# Side-chain swaps in an antibody Fv against a STAS/SEC14 domain protein

A loop glutamate, met by both chains of the starting antibody Fv, marks this site on a STAS/SEC14 domain-containing protein from Pseudomonadota. All structures and binding changes described here are computational predictions, not observations.

Target sequence: MTIELKPVKIDTGSPDEEGRLAFAGDRLVAVLVLLSDEHAEAGKWFLEAGFGKLNVRPEPVFRDLAEASRWIEAQLKRALF

Starting Fv: VH: QVQLVQSGAEVKKPGASVKVSCKGSGYNFAGEPMHWVRQAPGQRLEWIGEIYPGRGITKYNQKFKGRVTLTVDISASTAYMELSSLRSEDTAVYYCARLVYDKDTKNSYLIWGQGTLVTVSS VL: DVVMTQSPLSLPVTPGEPASISCRSSQSLVSSKGKTKLNWYLQKPGQSPQLLIYGVSNRFSGVPDRFSGSGSGTDFTLKISRVEAEDVGVYYCMQHRQAPTTFGQGTKVEIK

Computed backbone of the complex, before any changes:
Amino acid sequence: MTIELKPVKIDTGSPDEEGRLAFAGDRLVAVLVLLSDEHAEAGKWFLEAGFGKLNVRPEPVFRDLAEASRWIEAQLKRALF
Amino acid sequence: QVQLVQSGAEVKKPGASVKVSCKGSGYNFAGEPMHWVRQAPGQRLEWIGEIYPGRGITKYNQKFKGRVTLTVDISASTAYMELSSLRSEDTAVYYCARLVYDKDTKNSYLIWGQGTLVTVSS
Amino acid sequence: DVVMTQSPLSLPVTPGEPASISCRSSQSLVSSKGKTKLNWYLQKPGQSPQLLIYGVSNRFSGVPDRFSGSGSGTDFTLKISRVEAEDVGVYYCMQHRQAPTTFGQGTKVEIK
Repeated sequence: MTIELKPVKIDTGSPDEEGRLAFAGDRLVAVLVLLSDEHAEAGKWFLEAGFGKLNVRPEPVFRDLAEASRWIEAQLKRALF
Repeated sequence: QVQLVQSGAEVKKPGASVKVSCKGSGYNFAGEPMHWVRQAPGQRLEWIGEIYPGRGITKYNQKFKGRVTLTVDISASTAYMELSSLRSEDTAVYYCARLVYDKDTKNSYLIWGQGTLVTVSS
Repeated sequence: DVVMTQSPLSLPVTPGEPASISCRSSQSLVSSKGKTKLNWYLQKPGQSPQLLIYGVSNRFSGVPDRFSGSGSGTDFTLKISRVEAEDVGVYYCMQHRQAPTTFGQGTKVEIK
């Protein structure tokens, strides 16, 4: 299944406001936030929210959106109990 | 009033561990990165690492690889720095410092705690 | 690692005279958003570092206007137009463009 990323501004209460809504078809499965220049991990993407299979702890940090999309696809293909 | 208050001075022997606390008050503790920096006598300031309390994201200076752990207790608004396998060269003042973002200028800066002297001697 | 180099390392000044401190980085401190991640701190004797200037030239609240910062890219300057006795201490430049965050060696300003 192809993950579609839609740009959004997210009110996180911090300078980390640039985001992506991750969709699998018509279903929102995750929200990603770009870590701002204020972080040592600046320019990486954080799983701000994961729904269903993506509700994992600790929340991962991704080098880029391609890595995030691949990770989301892999999680959605995993068997659940 | 916004404050960072650190735990008191520590005297340790080589090989021991030390855990320094830093209590933040008067601000959104979970939303601001906390930095740790040390200063050995007569030496420059040296960055240890940072932790983003609300997200649990950490980054460490590679110099301290495997010896430092940063943690937080959100409910107590307290950050911790633990340094293990202490050596005499680890004698320093250890600072916590919160990273403040000024949205008017879109720039950030550190506001520092009072410091904690850790002395490592036999 | 980004190397921060200050000069001079020791700066004895006569009260009322100007002082100038240079800071140079081994790499550009300009972020992808066009912000320059360079701050200046003063550590007075027996105290923790205190913020003077952030983002190259922004004076922190309560910092006297005799302090000013300038520069770009890799070359930065802190100026004190008229040094006062309360200005003694060690001045540090700091970059936070990339981890590890690094500091200059410090410039010790003292009254002669």

Numbering is sequential along each chain, and antibody residues are labelled heavy or light. The glutamate, target E38, lies in an acidic loop spanning D37 to E41. A second target loop spans T12 to E17, while strand residues L35 and F46 form a hydrophobic patch with V61. Each candidate is built on and compared with the parent sequence, the best design up to that point.

## Heavy P33I/K103W

Introducing heavy P33I/K103W greatly increases predicted affinity. In CDR-H1, heavy P33 only grazes target H39, whereas isoleucine packs against E38 and H39. In CDR-H3, heavy K103 has no lasting contact, whereas tryptophan lies against target S14, P15 and E17. Both swaps plausibly bury more loop surface, although their contributions are not separated. This candidate becomes the parent sequence.

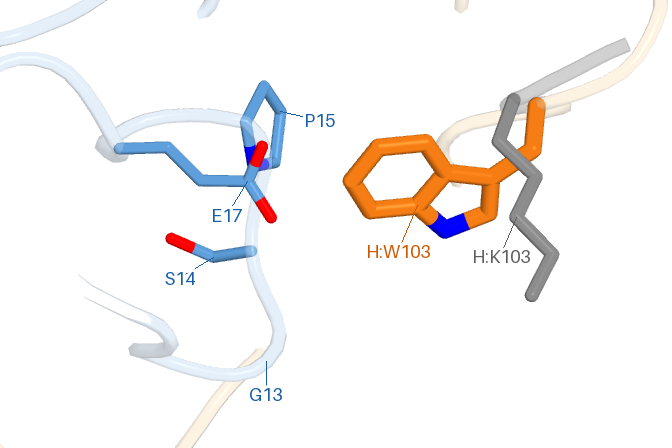
Heavy K103W is shown with target G13, S14, P15 and E17, with the old side chain gray, the new one orange and target residues blue. Here and below, any dashes link polar atoms that lie close in one sampled model; the discussion ignores those that don't recur across predictions.

## Heavy Y52Q

When heavy Y52Q enters the parent sequence, modelled binding is essentially unchanged. The CDR-H2 tyrosine rests against target H39, and glutamine keeps that contact while adding a hydrogen bond. The bond may simply offset the loss of the ring. The parent sequence is retained.

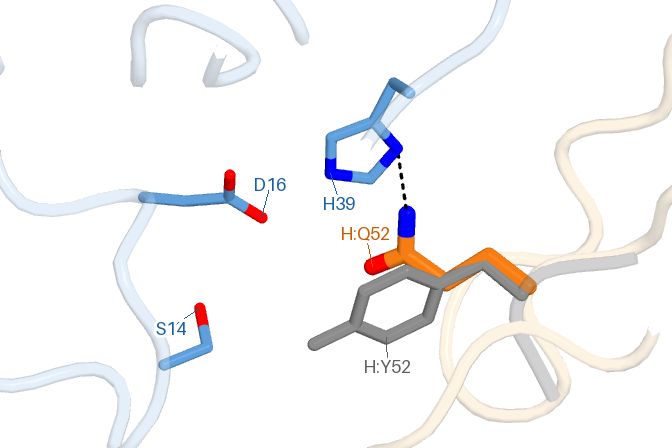
Heavy Y52Q is shown with target S14, D16 and H39.

## Heavy I57L

Under heavy I57L, computed affinity holds steady. Both isomers reach from CDR-H2 to target L35, F46 and V61, suggesting that this hydrophobic patch accepts either branching pattern. The swap is not kept.

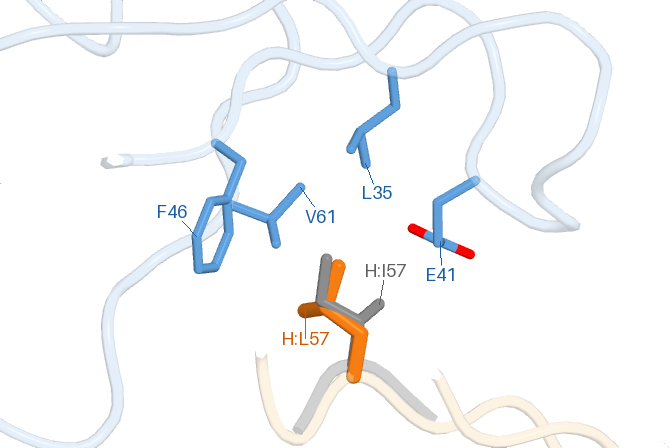
Heavy I57L is shown with target L35, E41, F46 and V61.

## Heavy Y101A

Introducing heavy Y101A sharply decreases predicted affinity. The CDR-H3 tyrosine packs against target P15 and E38, spanning the two loops. With alanine, the Fv cannot be placed reliably on the target, so its contacts are unknown. A methyl group is probably too small to replace the ring, and tyrosine stays.

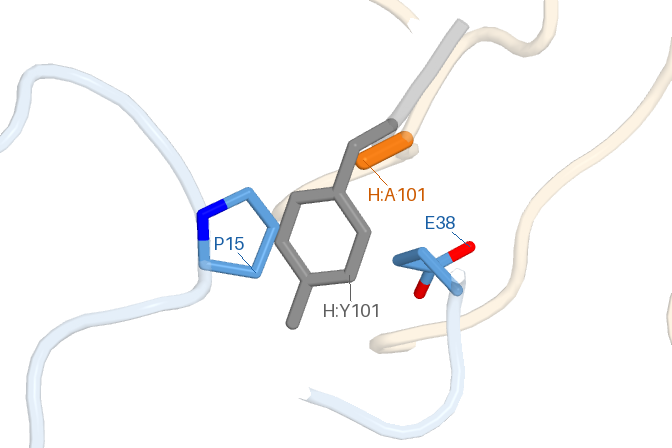
Heavy Y101A is shown with target P15 and E38.

## Heavy L99G/Y101F

When heavy L99G/Y101F is introduced, predicted binding weakens. Phenylalanine preserves the ring's contacts with target P15 and E38, but glycine gives up the leucine's packing against E38. That loss, perhaps with a more flexible CDR-H3, could explain the result, though the missing tyrosine hydroxyl may also matter. Neither swap is carried forward.

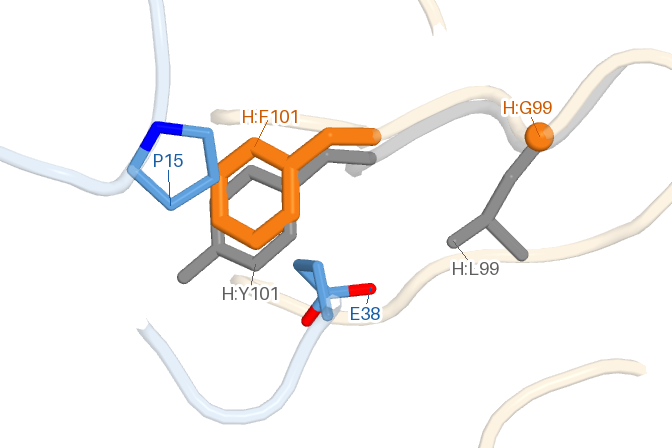
Heavy L99G/Y101F is shown with target P15 and E38.

## Heavy Y52V/I57E

Under heavy Y52V/I57E, computed affinity falls steeply. In the parent sequence, heavy Y52 meets target H39 and heavy I57 covers target L35, F46 and V61. The candidate has no dependable bound arrangement to compare. Placing a carboxylate against a hydrophobic patch on an acidic surface is probably costly, and the smaller valine may add to the loss. The pair is dropped.

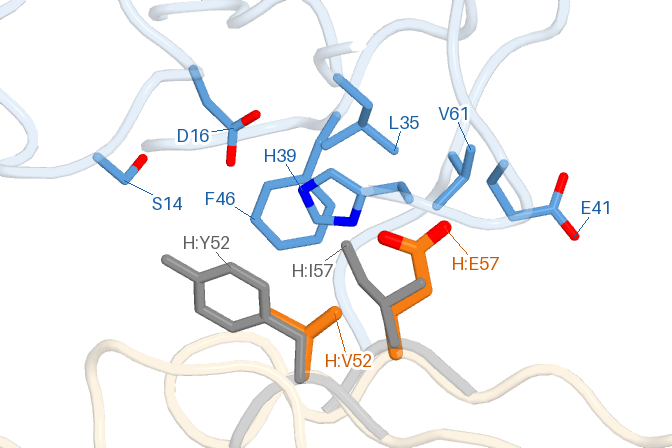
Heavy Y52V/I57E is overlaid on the parent's pose, with target S14, D16, L35, H39, E41, F46 and V61.

## Heavy K59Y

Introducing heavy K59Y increases predicted affinity. In the parent sequence, this CDR-H2 lysine touches target A40 and forms a salt bridge with E41. Tyrosine loses the bridge but packs against both residues. Broad ring contact appears to be worth more here than a charge pair, which must compete with water. The swap joins the parent sequence.

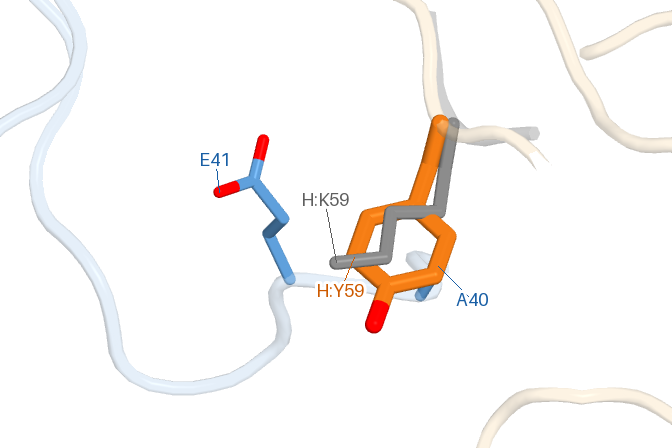
Heavy K59Y is shown with target A40 and E41.

## Heavy I33N/W103I

When heavy I33N/W103I is introduced, modelled binding is much weaker. Asparagine replaces packing against target E38 and H39 with hydrogen bonds to the E38 backbone and to H39. Isoleucine at heavy 103 loses the tryptophan's hold on target S14, P15 and E17, and light K37 no longer rests against target D37. The new polar bonds apparently cannot repay the lost packing, and the parent sequence stands.

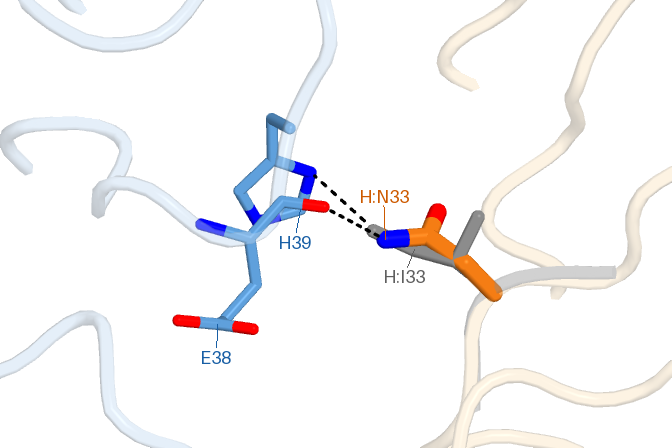
Heavy I33N is shown with target E38 and H39.

## Heavy I57F/light H96R

Under heavy I57F/light H96R, predicted affinity drops sharply. Phenylalanine keeps the contacts with target L35, F46 and V61 and adds H39. In CDR-L3, light H96 only brushes target D37 and E38, whereas arginine forms a salt bridge with E38 and a hydrogen bond to its backbone. These added contacts do not explain the decline, although crowding or charge burial might. Neither swap is kept.

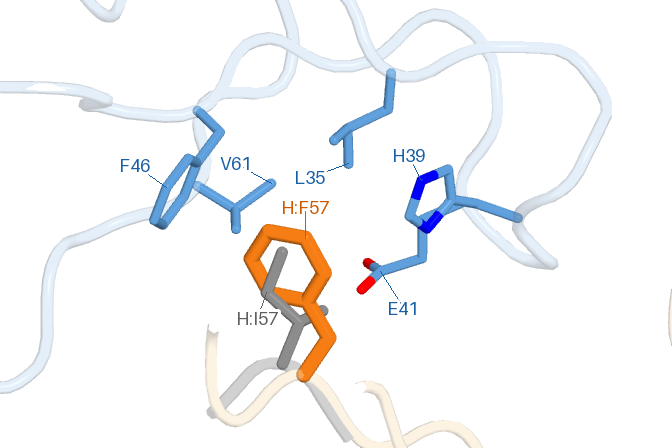
Heavy I57F is shown with target L35, H39, E41, F46 and V61.

## Heavy G31I/Y52Q

Introducing heavy G31I/Y52Q raises computed affinity. Heavy G31 in CDR-H1 makes no consistent contact, but isoleucine reaches target G13, where the lack of a side chain leaves the backbone accessible. Glutamine at heavy 52 only skims target D16 and H39, giving up the tyrosine's packing against H39. Since Y52Q alone is neutral in an earlier parent, the isoleucine is the likelier source of the gain. Both swaps are carried forward.

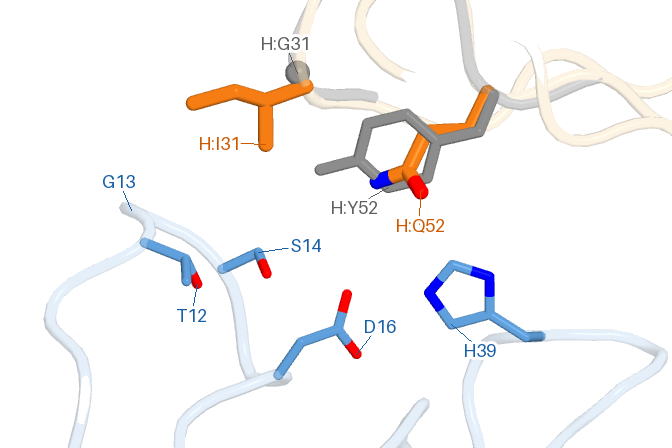
Heavy G31I/Y52Q is shown with target T12, G13, S14, D16 and H39.

## Heavy Q52S

When heavy Q52S enters the parent sequence, predicted binding stays about the same. Glutamine has marginal contact with target D16 and H39, and serine has marginal contact with H39 alone. Shortening the side chain therefore seems to sacrifice little. Glutamine remains.

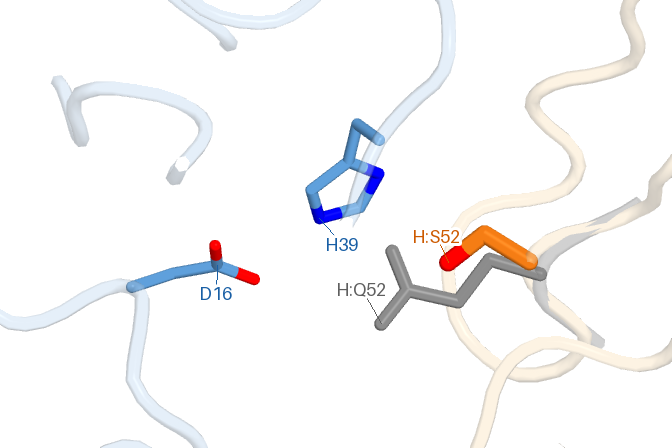
Heavy Q52S is shown with target D16 and H39.

## Heavy Y101Q

Under heavy Y101Q, modelled affinity goes down by a large margin. Glutamine still meets target P15 but loses E38, and heavy W103 also loses its packing against target S14, P15 and E17. Heavy Q52 gains contact with target H39 and light K37 gains a salt bridge to target D37, without compensating. The ring thus appears both to span the loops and to support the nearby tryptophan. Tyrosine is retained.

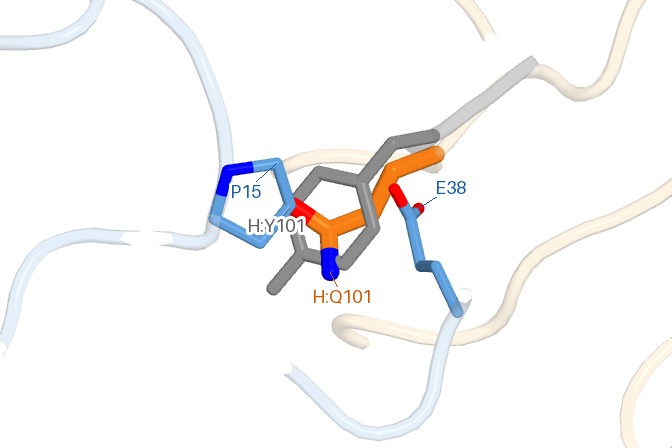
Heavy Y101Q is shown with target P15 and E38.

## Light K37H

Introducing light K37H leaves predicted affinity essentially unchanged. The CDR-L1 lysine forms a salt bridge with target E38, while histidine makes only glancing contact with D37. The bridge seems to contribute little overall, perhaps because pairing the charges strips water from both. The swap is not adopted.

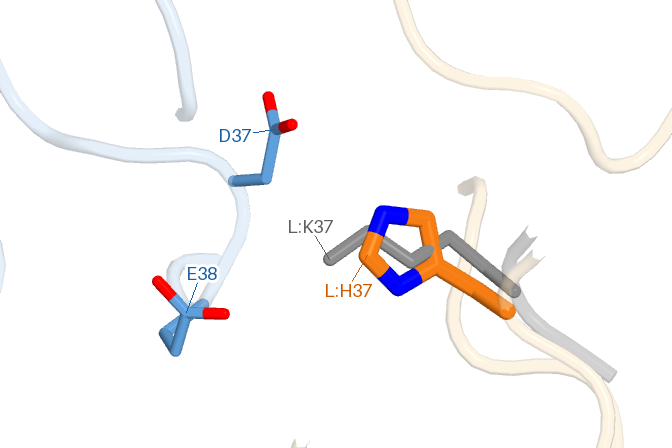
Light K37H is shown with target D37 and E38.

## Heavy I33T/I57L

When heavy I33T/I57L is introduced, computed binding is about the same. Threonine loses the isoleucine's packing against target E38 and only grazes H39, while leucine keeps target F46 and V61 but not L35. Heavy Q52 now packs against and hydrogen-bonds to target H39, which may balance these losses. The parent sequence is retained.

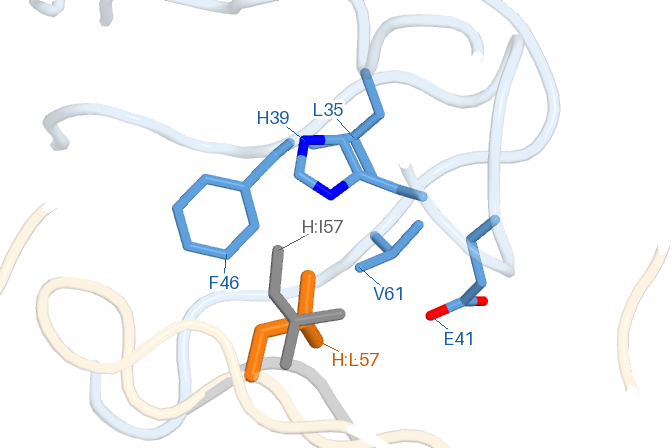
Heavy I57L is shown with target L35, H39, E41, F46 and V61.

## Heavy I33Y/light S31P

Under heavy I33Y/light S31P, predicted affinity falls steeply. Tyrosine keeps the contact with target H39 but loses E38. In CDR-L1, proline removes the serine's hydrogen bond to target D37 and makes no stable contact of its own. An oversized ring, the missing bond or a distorted CDR-L1 could each contribute. Both swaps are dropped.

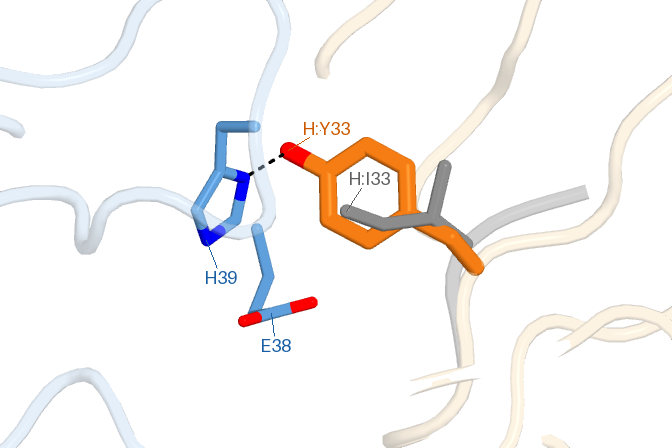
Heavy I33Y is shown with target E38 and H39.

## Heavy I31N/I33N

Introducing heavy I31N/I33N decreases modelled affinity. At heavy 31, packing against target G13 fades to a faint touch on T12 and G13. At heavy 33, packing against target E38 and H39 gives way to a hydrogen bond with H39. Heavy Q52 also gains packing and a hydrogen bond with that histidine, but the new interactions seem not to replace the nonpolar contact of the isoleucines. The pair is not kept.

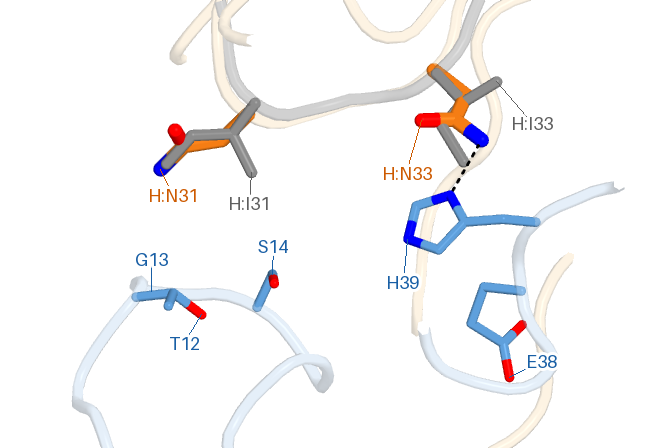
Heavy I31N/I33N is shown with target T12, G13, S14, E38 and H39.

## Heavy G31I/P33I/Y52Q/K59Y/K103W

The best design overall carries heavy G31I/P33I/Y52Q/K59Y/K103W with the light chain unchanged. Its interface is modelled with confidence, and its predicted binding is far better than that of the starting Fv.

Final Fv: VH: QVQLVQSGAEVKKPGASVKVSCKGSGYNFAIEIMHWVRQAPGQRLEWIGEIQPGRGITYYNQKFKGRVTLTVDISASTAYMELSSLRSEDTAVYYCARLVYDWDTKNSYLIWGQGTLVTVSS VL: DVVMTQSPLSLPVTPGEPASISCRSSQSLVSSKGKTKLNWYLQKPGQSPQLLIYGVSNRFSGVPDRFSGSGSGTDFTLKISRVEAEDVGVYYCMQHRQAPTTFGQGTKVEIK

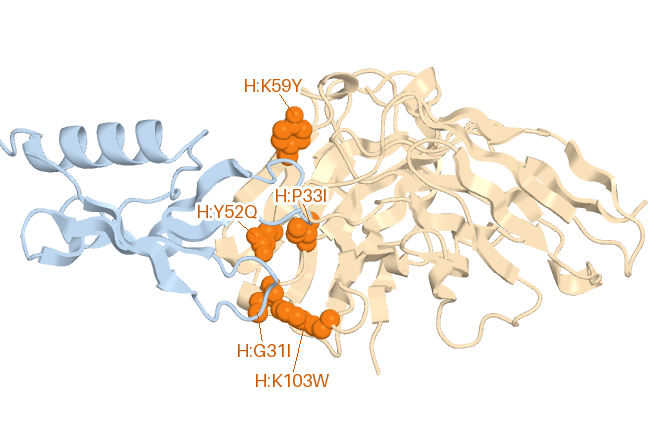
The whole final complex is shown with the target pale blue, the Fv pale orange and the side chains that differ from the start as orange spheres.

## What the predictions favor

Although the site is acidic, the predictions favor aromatic and aliphatic packing across its loops. The clearest requirement is a ring at heavy 101, where tyrosine spans target P15 and E38. Tyrosine at heavy 59 is preferred over lysine against target A40 and E41, and isoleucine or leucine at heavy 57 suits the hydrophobic patch. Paired swaps also support tryptophan at heavy 103 along target S14, P15 and E17, isoleucine at heavy 31 against target G13, and a medium-sized branched residue at heavy 33 beside target H39.

Polar contacts surround this packing, although none of the following is tested alone. Heavy R55 forms salt bridges with target D16 and E48. Hydrogen bonds link heavy E50 to the target A40 backbone, heavy S108 to target E38, and light S31 to target D37. There is latitude at heavy 52, which accepts tyrosine, glutamine or serine, and at light 37, which accepts lysine or histidine.

The predictions argue most directly against alanine or glutamine at heavy 101. With less certainty about the individual swaps, they also disfavor combinations that put a negative charge on the hydrophobic patch, remove the packing of heavy L99 or W103, replace the CDR-H1 isoleucines with asparagine, put proline at light 31, or add bulk around target E38 and H39. An extra hydrogen bond or salt bridge is not in itself a sign of better predicted binding at this site.